User: The target is the addiction module toxin RelE from Candidatus Kaiserbacteria: MYSIVSSHRFSRSLKKIQTSGTFSTSAASNFELIVICLKRGQAVLTTRRDHALASDMSAYRECHIKGDLLLVYRRFDSELIIELVDIGTHAQIFG

The starting nanobody is: QVQLVESGGGSVQAGGSLRLSCAASGSDVDIHTSGWYRQAPGKQRELVAAIIADILIYYADFVKGRFTISRDNAKNTVYLQMNSLKPEDTAVYYCKATVLSPKGPERIIAYWGQGTQVTVSS

Modelled complex:
Amino acid sequence: MYSIVSSHRFSRSLKKIQTSGTFSTSAASNFELIVICLKRGQAVLTTRRDHALASDMSAYRECHIKGDLLLVYRRFDSELIIELVDIGTHAQIFG
Amino acid sequence: QVQLVESGGGSVQAGGSLRLSCAASGSDVDIHTSGWYRQAPGKQRELVAAIIADILIYYADFVKGRFTISRDNAKNTVYLQMNSLKPEDTAVYYCKATVLSPKGPERIIAYWGQGTQVTVSS
Repeated sequence: MYSIVSSHRFSRSLKKIQTSGTFSTSAASNFELIVICLKRGQAVLTTRRDHALASDMSAYRECHIKGDLLLVYRRFDSELIIELVDIGTHAQIFG
Repeated sequence: QVQLVESGGGSVQAGGSLRLSCAASGSDVDIHTSGWYRQAPGKQRELVAAIIADILIYYADFVKGRFTISRDNAKNTVYLQMNSLKPEDTAVYYCKATVLSPKGPERIIAYWGQGTQVTVSS
């Protein structure tokens, strides 16, 4: 099983989303399922459009929690660690 | 096997407070998510608050800062502190815990408590 850790950036972004009231019940349920897959070292479902980011692709991935809400994470296979890097809309993360 | 036992329910006047507890017991309990749901007569069960994957604390919109979920990992107990209670908070409150199943992709095992009644009088 992988250990899950959260970056400071992820924690700050999550607080902003929760404070804005835009984090729905279904988004929370999808987040739970995604984290379960990550803990198990399993592939995230294709319906969540998981893919590597940019040219530094072996470390960073993004997947869709719901609609335009994204989770950015990276995987450290040797250490069995998943780091949650950021969460938000594409504009909030990349814009 | 995991057993969940709720306590702390009861009757209070509007504006009052209650603290619900949900103790988890069982061999090798490794809880992934803990949460509180409620169901009023004639309504569907709805999520109130959850600690998801020990990472995300979620509150339903109707909570509006009145409730606080917390967990004591040493006691395998999750709490719901409910303040400024309103008559519309009247419902049976259920504790839910999920554990990782070692078998199958995206497999979890969900356990539910038997429920504790919360009644808020105007």

Where do they meet?

Advisor: All structures and outcomes here are computed, not measured, and numbering is sequential along each chain. The binder's CDR2 covers a hydrophobic patch around target Phe10, Leu14, Phe23 and Phe31. CDR1 and CDR3 meet the target helix bearing Glu32, Ile36, Lys39 and Arg40.

User: True or false: methionine in place of Leu56, with glutamate in place of Ser101, strengthens binding.

Advisor: False; predicted binding is essentially unchanged. In CDR2, Met56 keeps leucine's contacts with target Leu14, Phe23 and Phe31, adding Ala28. In CDR3, Glu101 keeps a backbone hydrogen bond to target Arg40. The starting design remains the parent sequence.

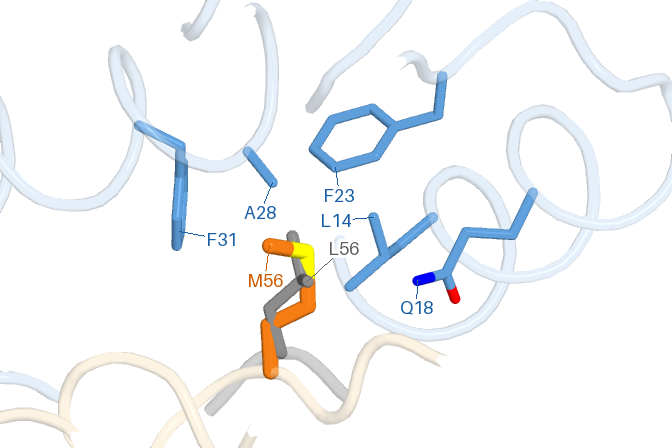
Methionine in place of Leu56 near target Leu14, Phe23 and Phe31, with the old side chain gray, the new orange and target residues blue. The close-ups each come from a single predicted structure, whose polar contacts are dashed; only those that persist from model to model count as bonds in the text.

User: How's binding affected by asparagine in place of His32 and valine in place of Leu56?

Advisor: It isn't, really, in the predictions, so neither stays. Asn32 in CDR1 preserves histidine's hydrogen bond to target Lys39, while Val56 still reaches the hydrophobic patch.

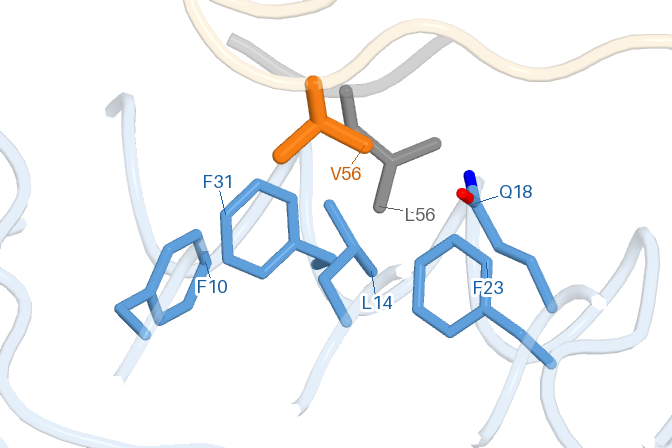
Valine in place of Leu56, near target Phe10, Leu14, Phe23 and Phe31.

User: Do tyrosine in place of Ile55 and valine in place of Leu56 strengthen the binder's hold?

Advisor: No, predicted binding gets weaker, with no reliable pose, so both go. Ile55 rests against target Ile4 and Phe10. Since the previous variant tolerates Val56, crowding by tyrosine is the likelier cause.

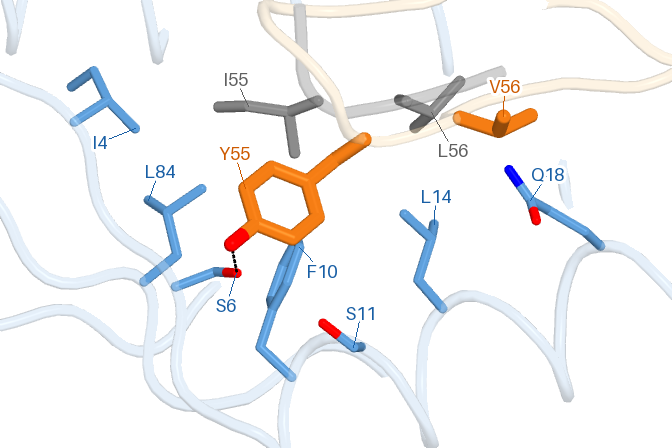
Tyrosine in place of Ile55 and valine in place of Leu56, near target Ile4, Phe10 and Leu14.

User: True or false: valine in place of Thr98, with isoleucine in place of Leu100, weakens binding.

Advisor: False, it is predicted to strengthen, and this variant becomes the parent sequence. In CDR3, Val98 gives up threonine's hydrogen bond to target Glu32 and only grazes the helix. Ile100 keeps target Met1 but loses Ile36. These contacts don't explain the gain.

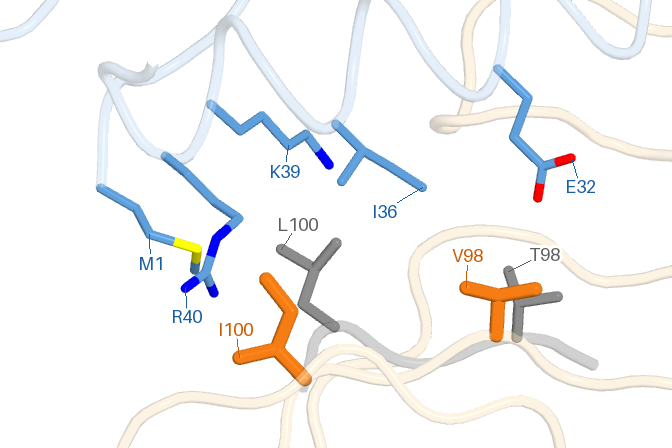
Valine in place of Thr98 and isoleucine in place of Leu100, near target Met1, Glu32 and Ile36.

User: True or false: tyrosine in place of Thr33, with tryptophan in place of Ile55, strengthens binding.

Advisor: False; predicted binding gets weaker, and the placement is uncertain. Thr33 hydrogen-bonds to target Glu32, and Ile55 nestles among target Ile4, Phe10, Phe31 and Leu84. Either ring may be too bulky, and neither stays.

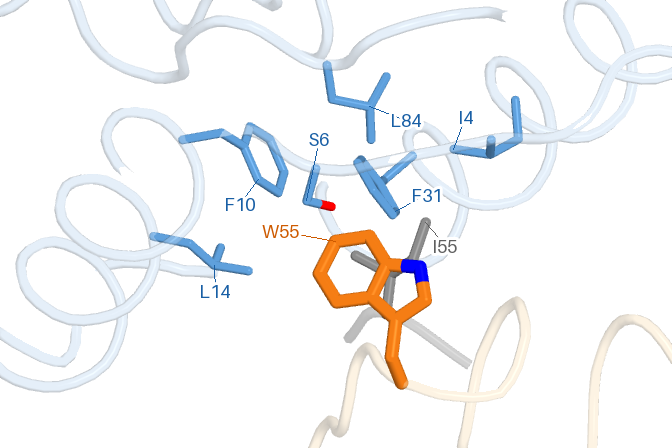
Tryptophan in place of Ile55, overlaid on the parent's pose near target Ile4, Phe10, Phe31 and Leu84.

User: How's binding affected by tryptophan in place of His32 and tyrosine in place of Ile57?

Advisor: Negatively, in the model, so the parent sequence stands. Trp32 lies against target Val35, Ile36 and Lys39 but loses the hydrogen bond to Lys39. Tyr57 retains a backbone bond to target Gln18. The cause is unclear.

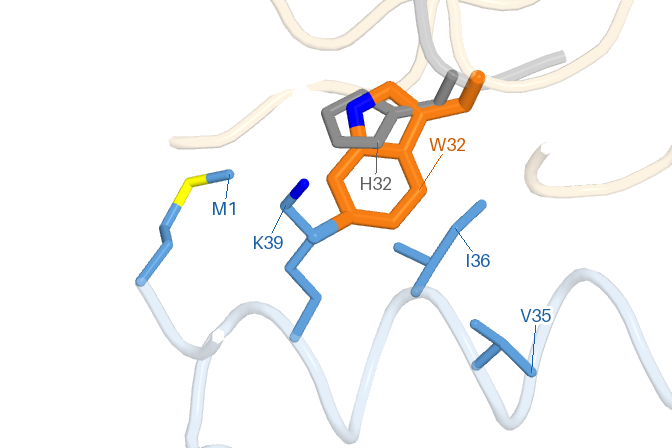
Tryptophan in place of His32, near target Val35, Ile36 and Lys39.

User: Do isoleucine in place of Leu56 and leucine in place of Val98 strengthen the hold?

Advisor: No, predicted binding gets much weaker, without a dependable pose, and both are dropped. Both edits stay hydrophobic, so shape may matter, either in the patch beneath Leu56 or where Val98 brushes target Glu32 and Ile36.

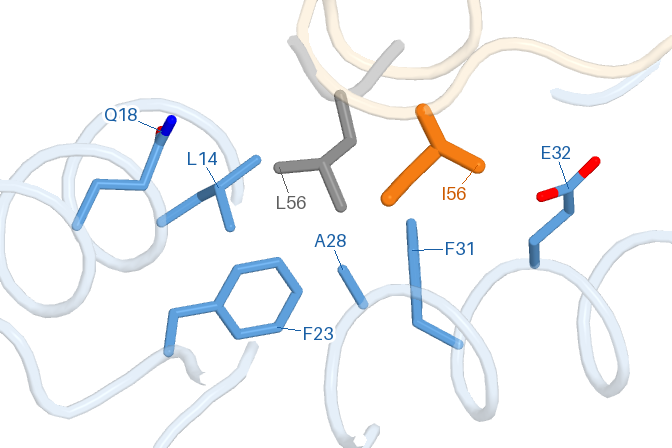
Isoleucine in place of Leu56, near target Leu14, Phe23, Ala28 and Phe31.

User: True or false: arginine in place of Leu56 weakens binding.

Advisor: True, it is predicted to become far weaker, with no trustworthy pose, so leucine stays. Target Leu14, Phe23, Ala28 and Phe31 offer nothing to balance a charge, which probably makes burying arginine costly.

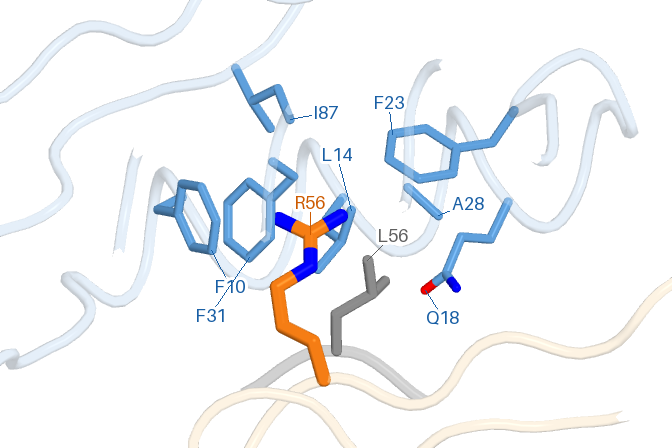
Arginine in place of Leu56, overlaid on the parent's pose near target Leu14, Phe23 and Phe31.

User: True or false: tryptophan in place of Ile100, with aspartate in place of Ile108, strengthens binding.

Advisor: False; predicted binding falls sharply, the pose is uncertain, and both go. These CDR3 isoleucines touch target Met1 and Ile36, respectively. Bulk at the first or charge at the second could spoil that packing.

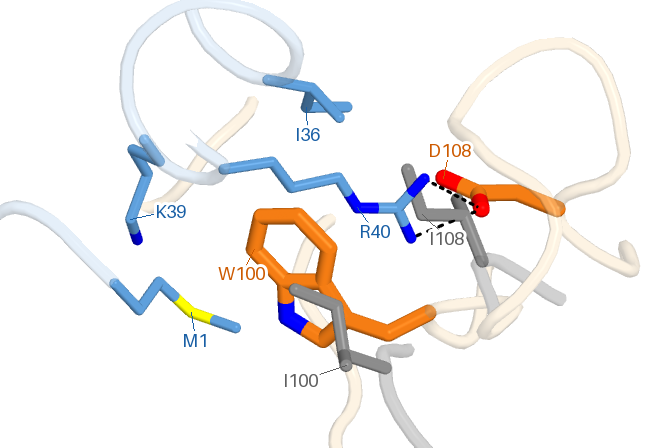
Tryptophan in place of Ile100 and aspartate in place of Ile108, near target Met1, Ile36 and Arg40.

User: How's binding affected by alanine in place of Val98 and phenylalanine in place of Ile100?

Advisor: Very negatively, by prediction, with no convincing pose, so neither is kept. A ring may fit poorly beside target Met1, or alanine may leave a gap near target Glu32 and Ile36.

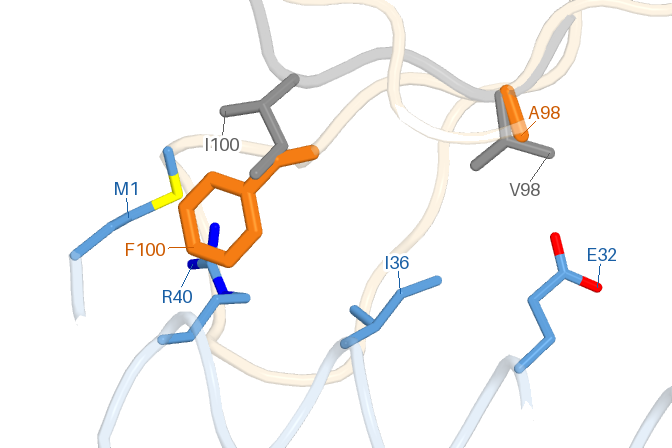
Alanine in place of Val98 and phenylalanine in place of Ile100, overlaid on the parent's pose near target Met1, Glu32 and Ile36.

User: Do phenylalanine in place of His32 and tyrosine in place of Glu106 strengthen the hold?

Advisor: Yes, they strengthen predicted binding and join the parent sequence. Phe32 trades the hydrogen bond to target Lys39 for packing along Glu32, Val35, Ile36 and Lys39. Tyr106 in CDR3 loses a salt bridge to target Arg40, but keeps the backbone bond and rests on Met1 and Arg40. Broader packing plausibly outweighs the lost polar contacts.

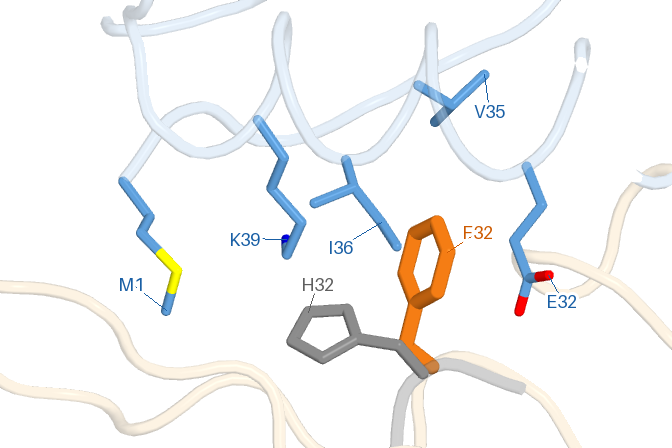
Phenylalanine in place of His32, near target Glu32, Val35, Ile36 and Lys39.

User: True or false: valine in place of Ile100 weakens binding.

Advisor: False; predicted binding barely shifts, and isoleucine stays. Valine keeps target Ile36 and exchanges Met1 and Lys39 for Arg40, apparently an even trade.

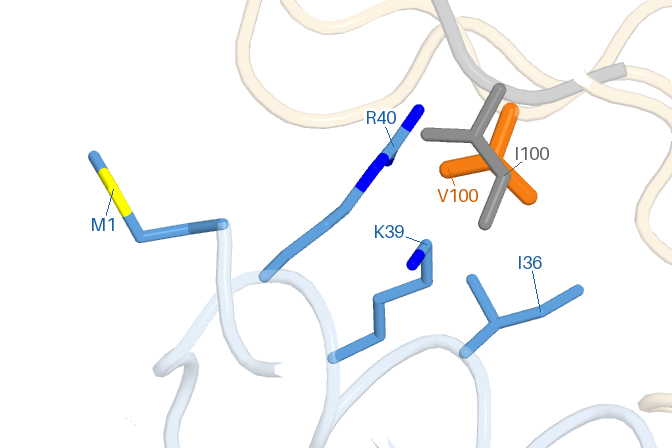
Valine in place of Ile100, near target Met1, Ile36, Lys39 and Arg40.

User: True or false: asparagine in place of Ile55, with arginine in place of Ile108, strengthens binding.

Advisor: False; predicted binding gets much weaker, no pose is reliable, and both are discarded. Each puts a polar group where isoleucine meets a nonpolar target residue, Phe10 or Ile36, so either could be responsible.

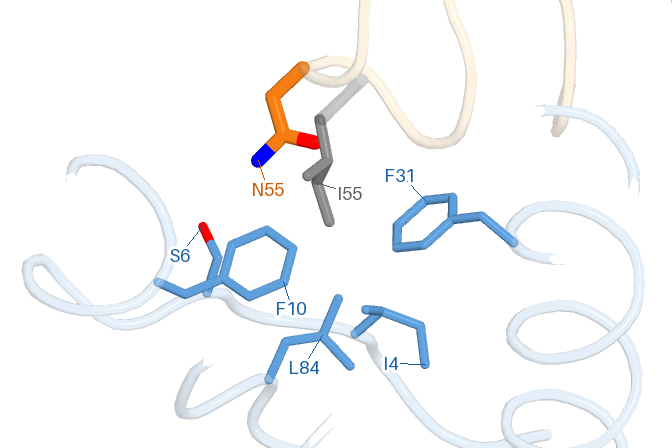
Asparagine in place of Ile55, overlaid on the parent's pose near target Ile4, Phe10 and Phe31.

User: How's binding affected by arginine in place of Pro102 and lysine in place of Tyr106?

Advisor: Negatively, in the predictions, so both go. Pro102 skims target Met1, whereas Arg102 finds no lasting contact. Lys106 keeps the backbone bond to target Arg40 but loses tyrosine's packing. Added positive charge near Arg40 may also hurt.

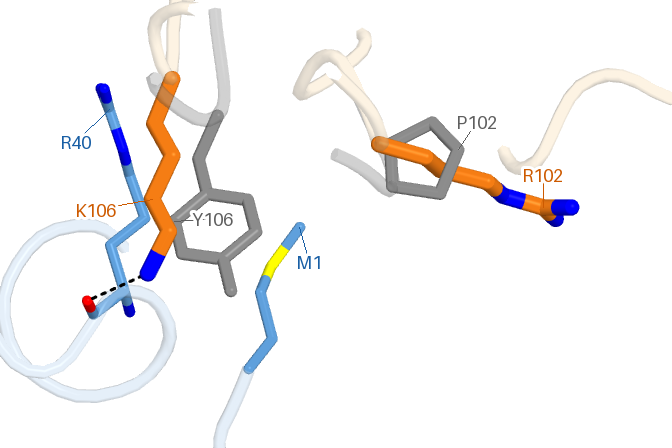
Arginine in place of Pro102 and lysine in place of Tyr106, near target Met1 and Arg40.

User: Do glutamate in place of Arg107 and valine in place of Ile108 strengthen the hold?

Advisor: Yes, modelled binding strengthens, and the parent sequence takes both. Val108 keeps target Ile36 and adds Arg40, which binder Ile100 now also touches. Neither residue at 107 makes steady contact, though negative charge may suit this basic neighborhood.

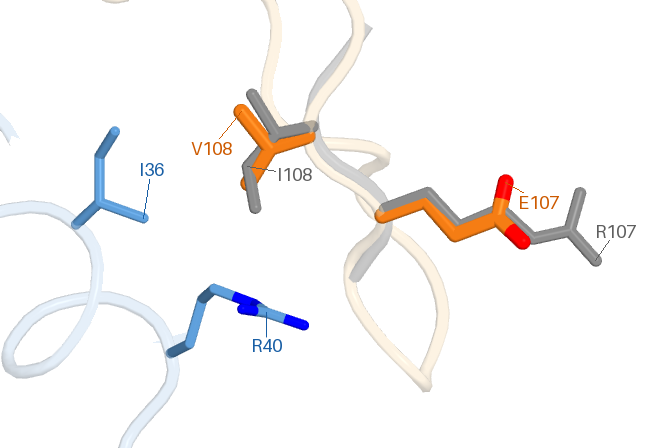
Glutamate in place of Arg107 and valine in place of Ile108, near target Ile36 and Arg40.

User: True or false: valine in place of Ala53 weakens binding.

Advisor: False, predicted binding gets stronger, and valine is carried forward. In CDR2, alanine only grazes target Val35, whereas valine reaches Ile4 on the target's strand, and binder Ile55 gains target Ser6. The extra methyl groups probably fill spare room.

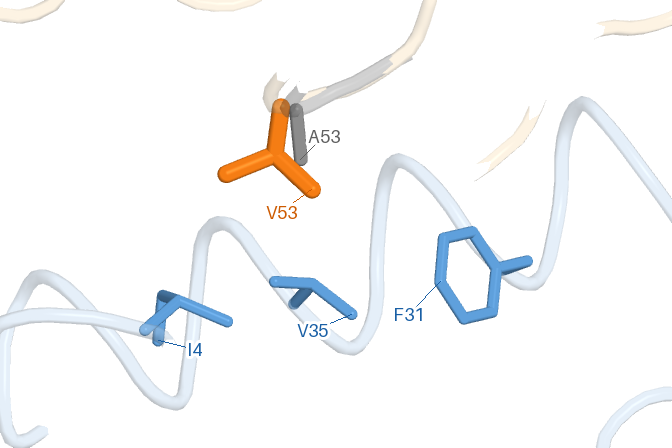
Valine in place of Ala53, near target Ile4, Phe31 and Val35.

User: True or false: valine in place of Ile55, with glycine in place of Ser101, strengthens binding.

Advisor: False; predicted binding gets far weaker, and neither stays. Val55 keeps target Phe10 but leaves Ile4, Val5 and Ser6 for Phe31 and Leu84, while binder Val53 also loses Ile4. Gly101 loses serine's light touch on target Met1 and may loosen CDR3.

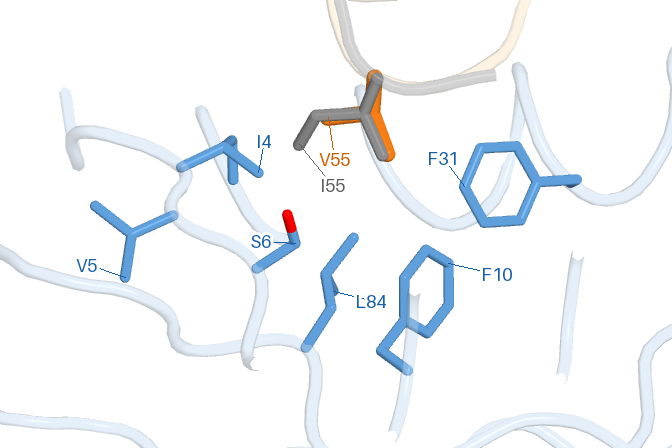
Valine in place of Ile55, near target Ile4, Ser6, Phe10 and Phe31.

User: Which design comes out best?

Advisor: The one carrying Phe32, Val53, Val98, Ile100, Tyr106, Glu107 and Val108, with a confident modelled interface and far better predicted binding than the start: QVQLVESGGGSVQAGGSLRLSCAASGSDVDIFTSGWYRQAPGKQRELVAAIIVDILIYYADFVKGRFTISRDNAKNTVYLQMNSLKPEDTAVYYCKAVVISPKGPYEVIAYWGQGTQVTVSS

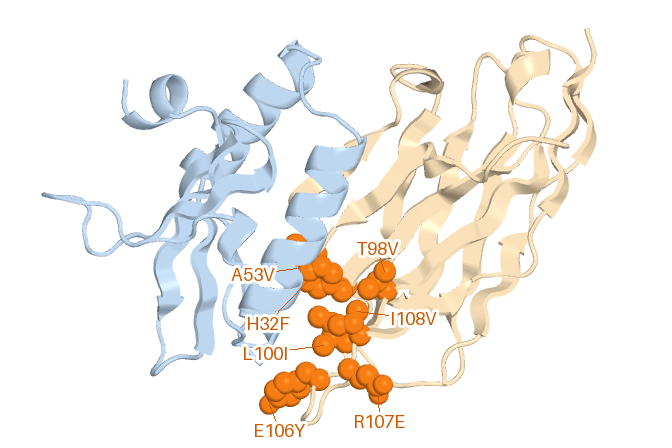
The final complex, target pale blue and binder pale orange, with side chains that differ from the start as orange spheres.

User: What does this target want from a binder?

Advisor: The predictions favor aliphatic side chains at binder Ile52, Val53, Ile55 and Leu56, covering target Ile4, Phe10, Leu14, Phe23 and Phe31. Along the helix from target Glu32 to Arg40, and at nearby Met1, they favor aromatic Phe32 and Tyr106 with compact, branched residues at 100 and 108, although these gains come from paired edits. Hydrogen bonds persist from binder Thr33, Tyr58 and the Ile57 backbone to target Glu32, Thr25 and Gln18, respectively, and from the CDR3 backbone to target Arg40.

The clearest thing to avoid is arginine at binder position 56. Replacing Ile55, putting rings at 100 and putting charges at 108 also look unfavorable, though each is seen only alongside another edit.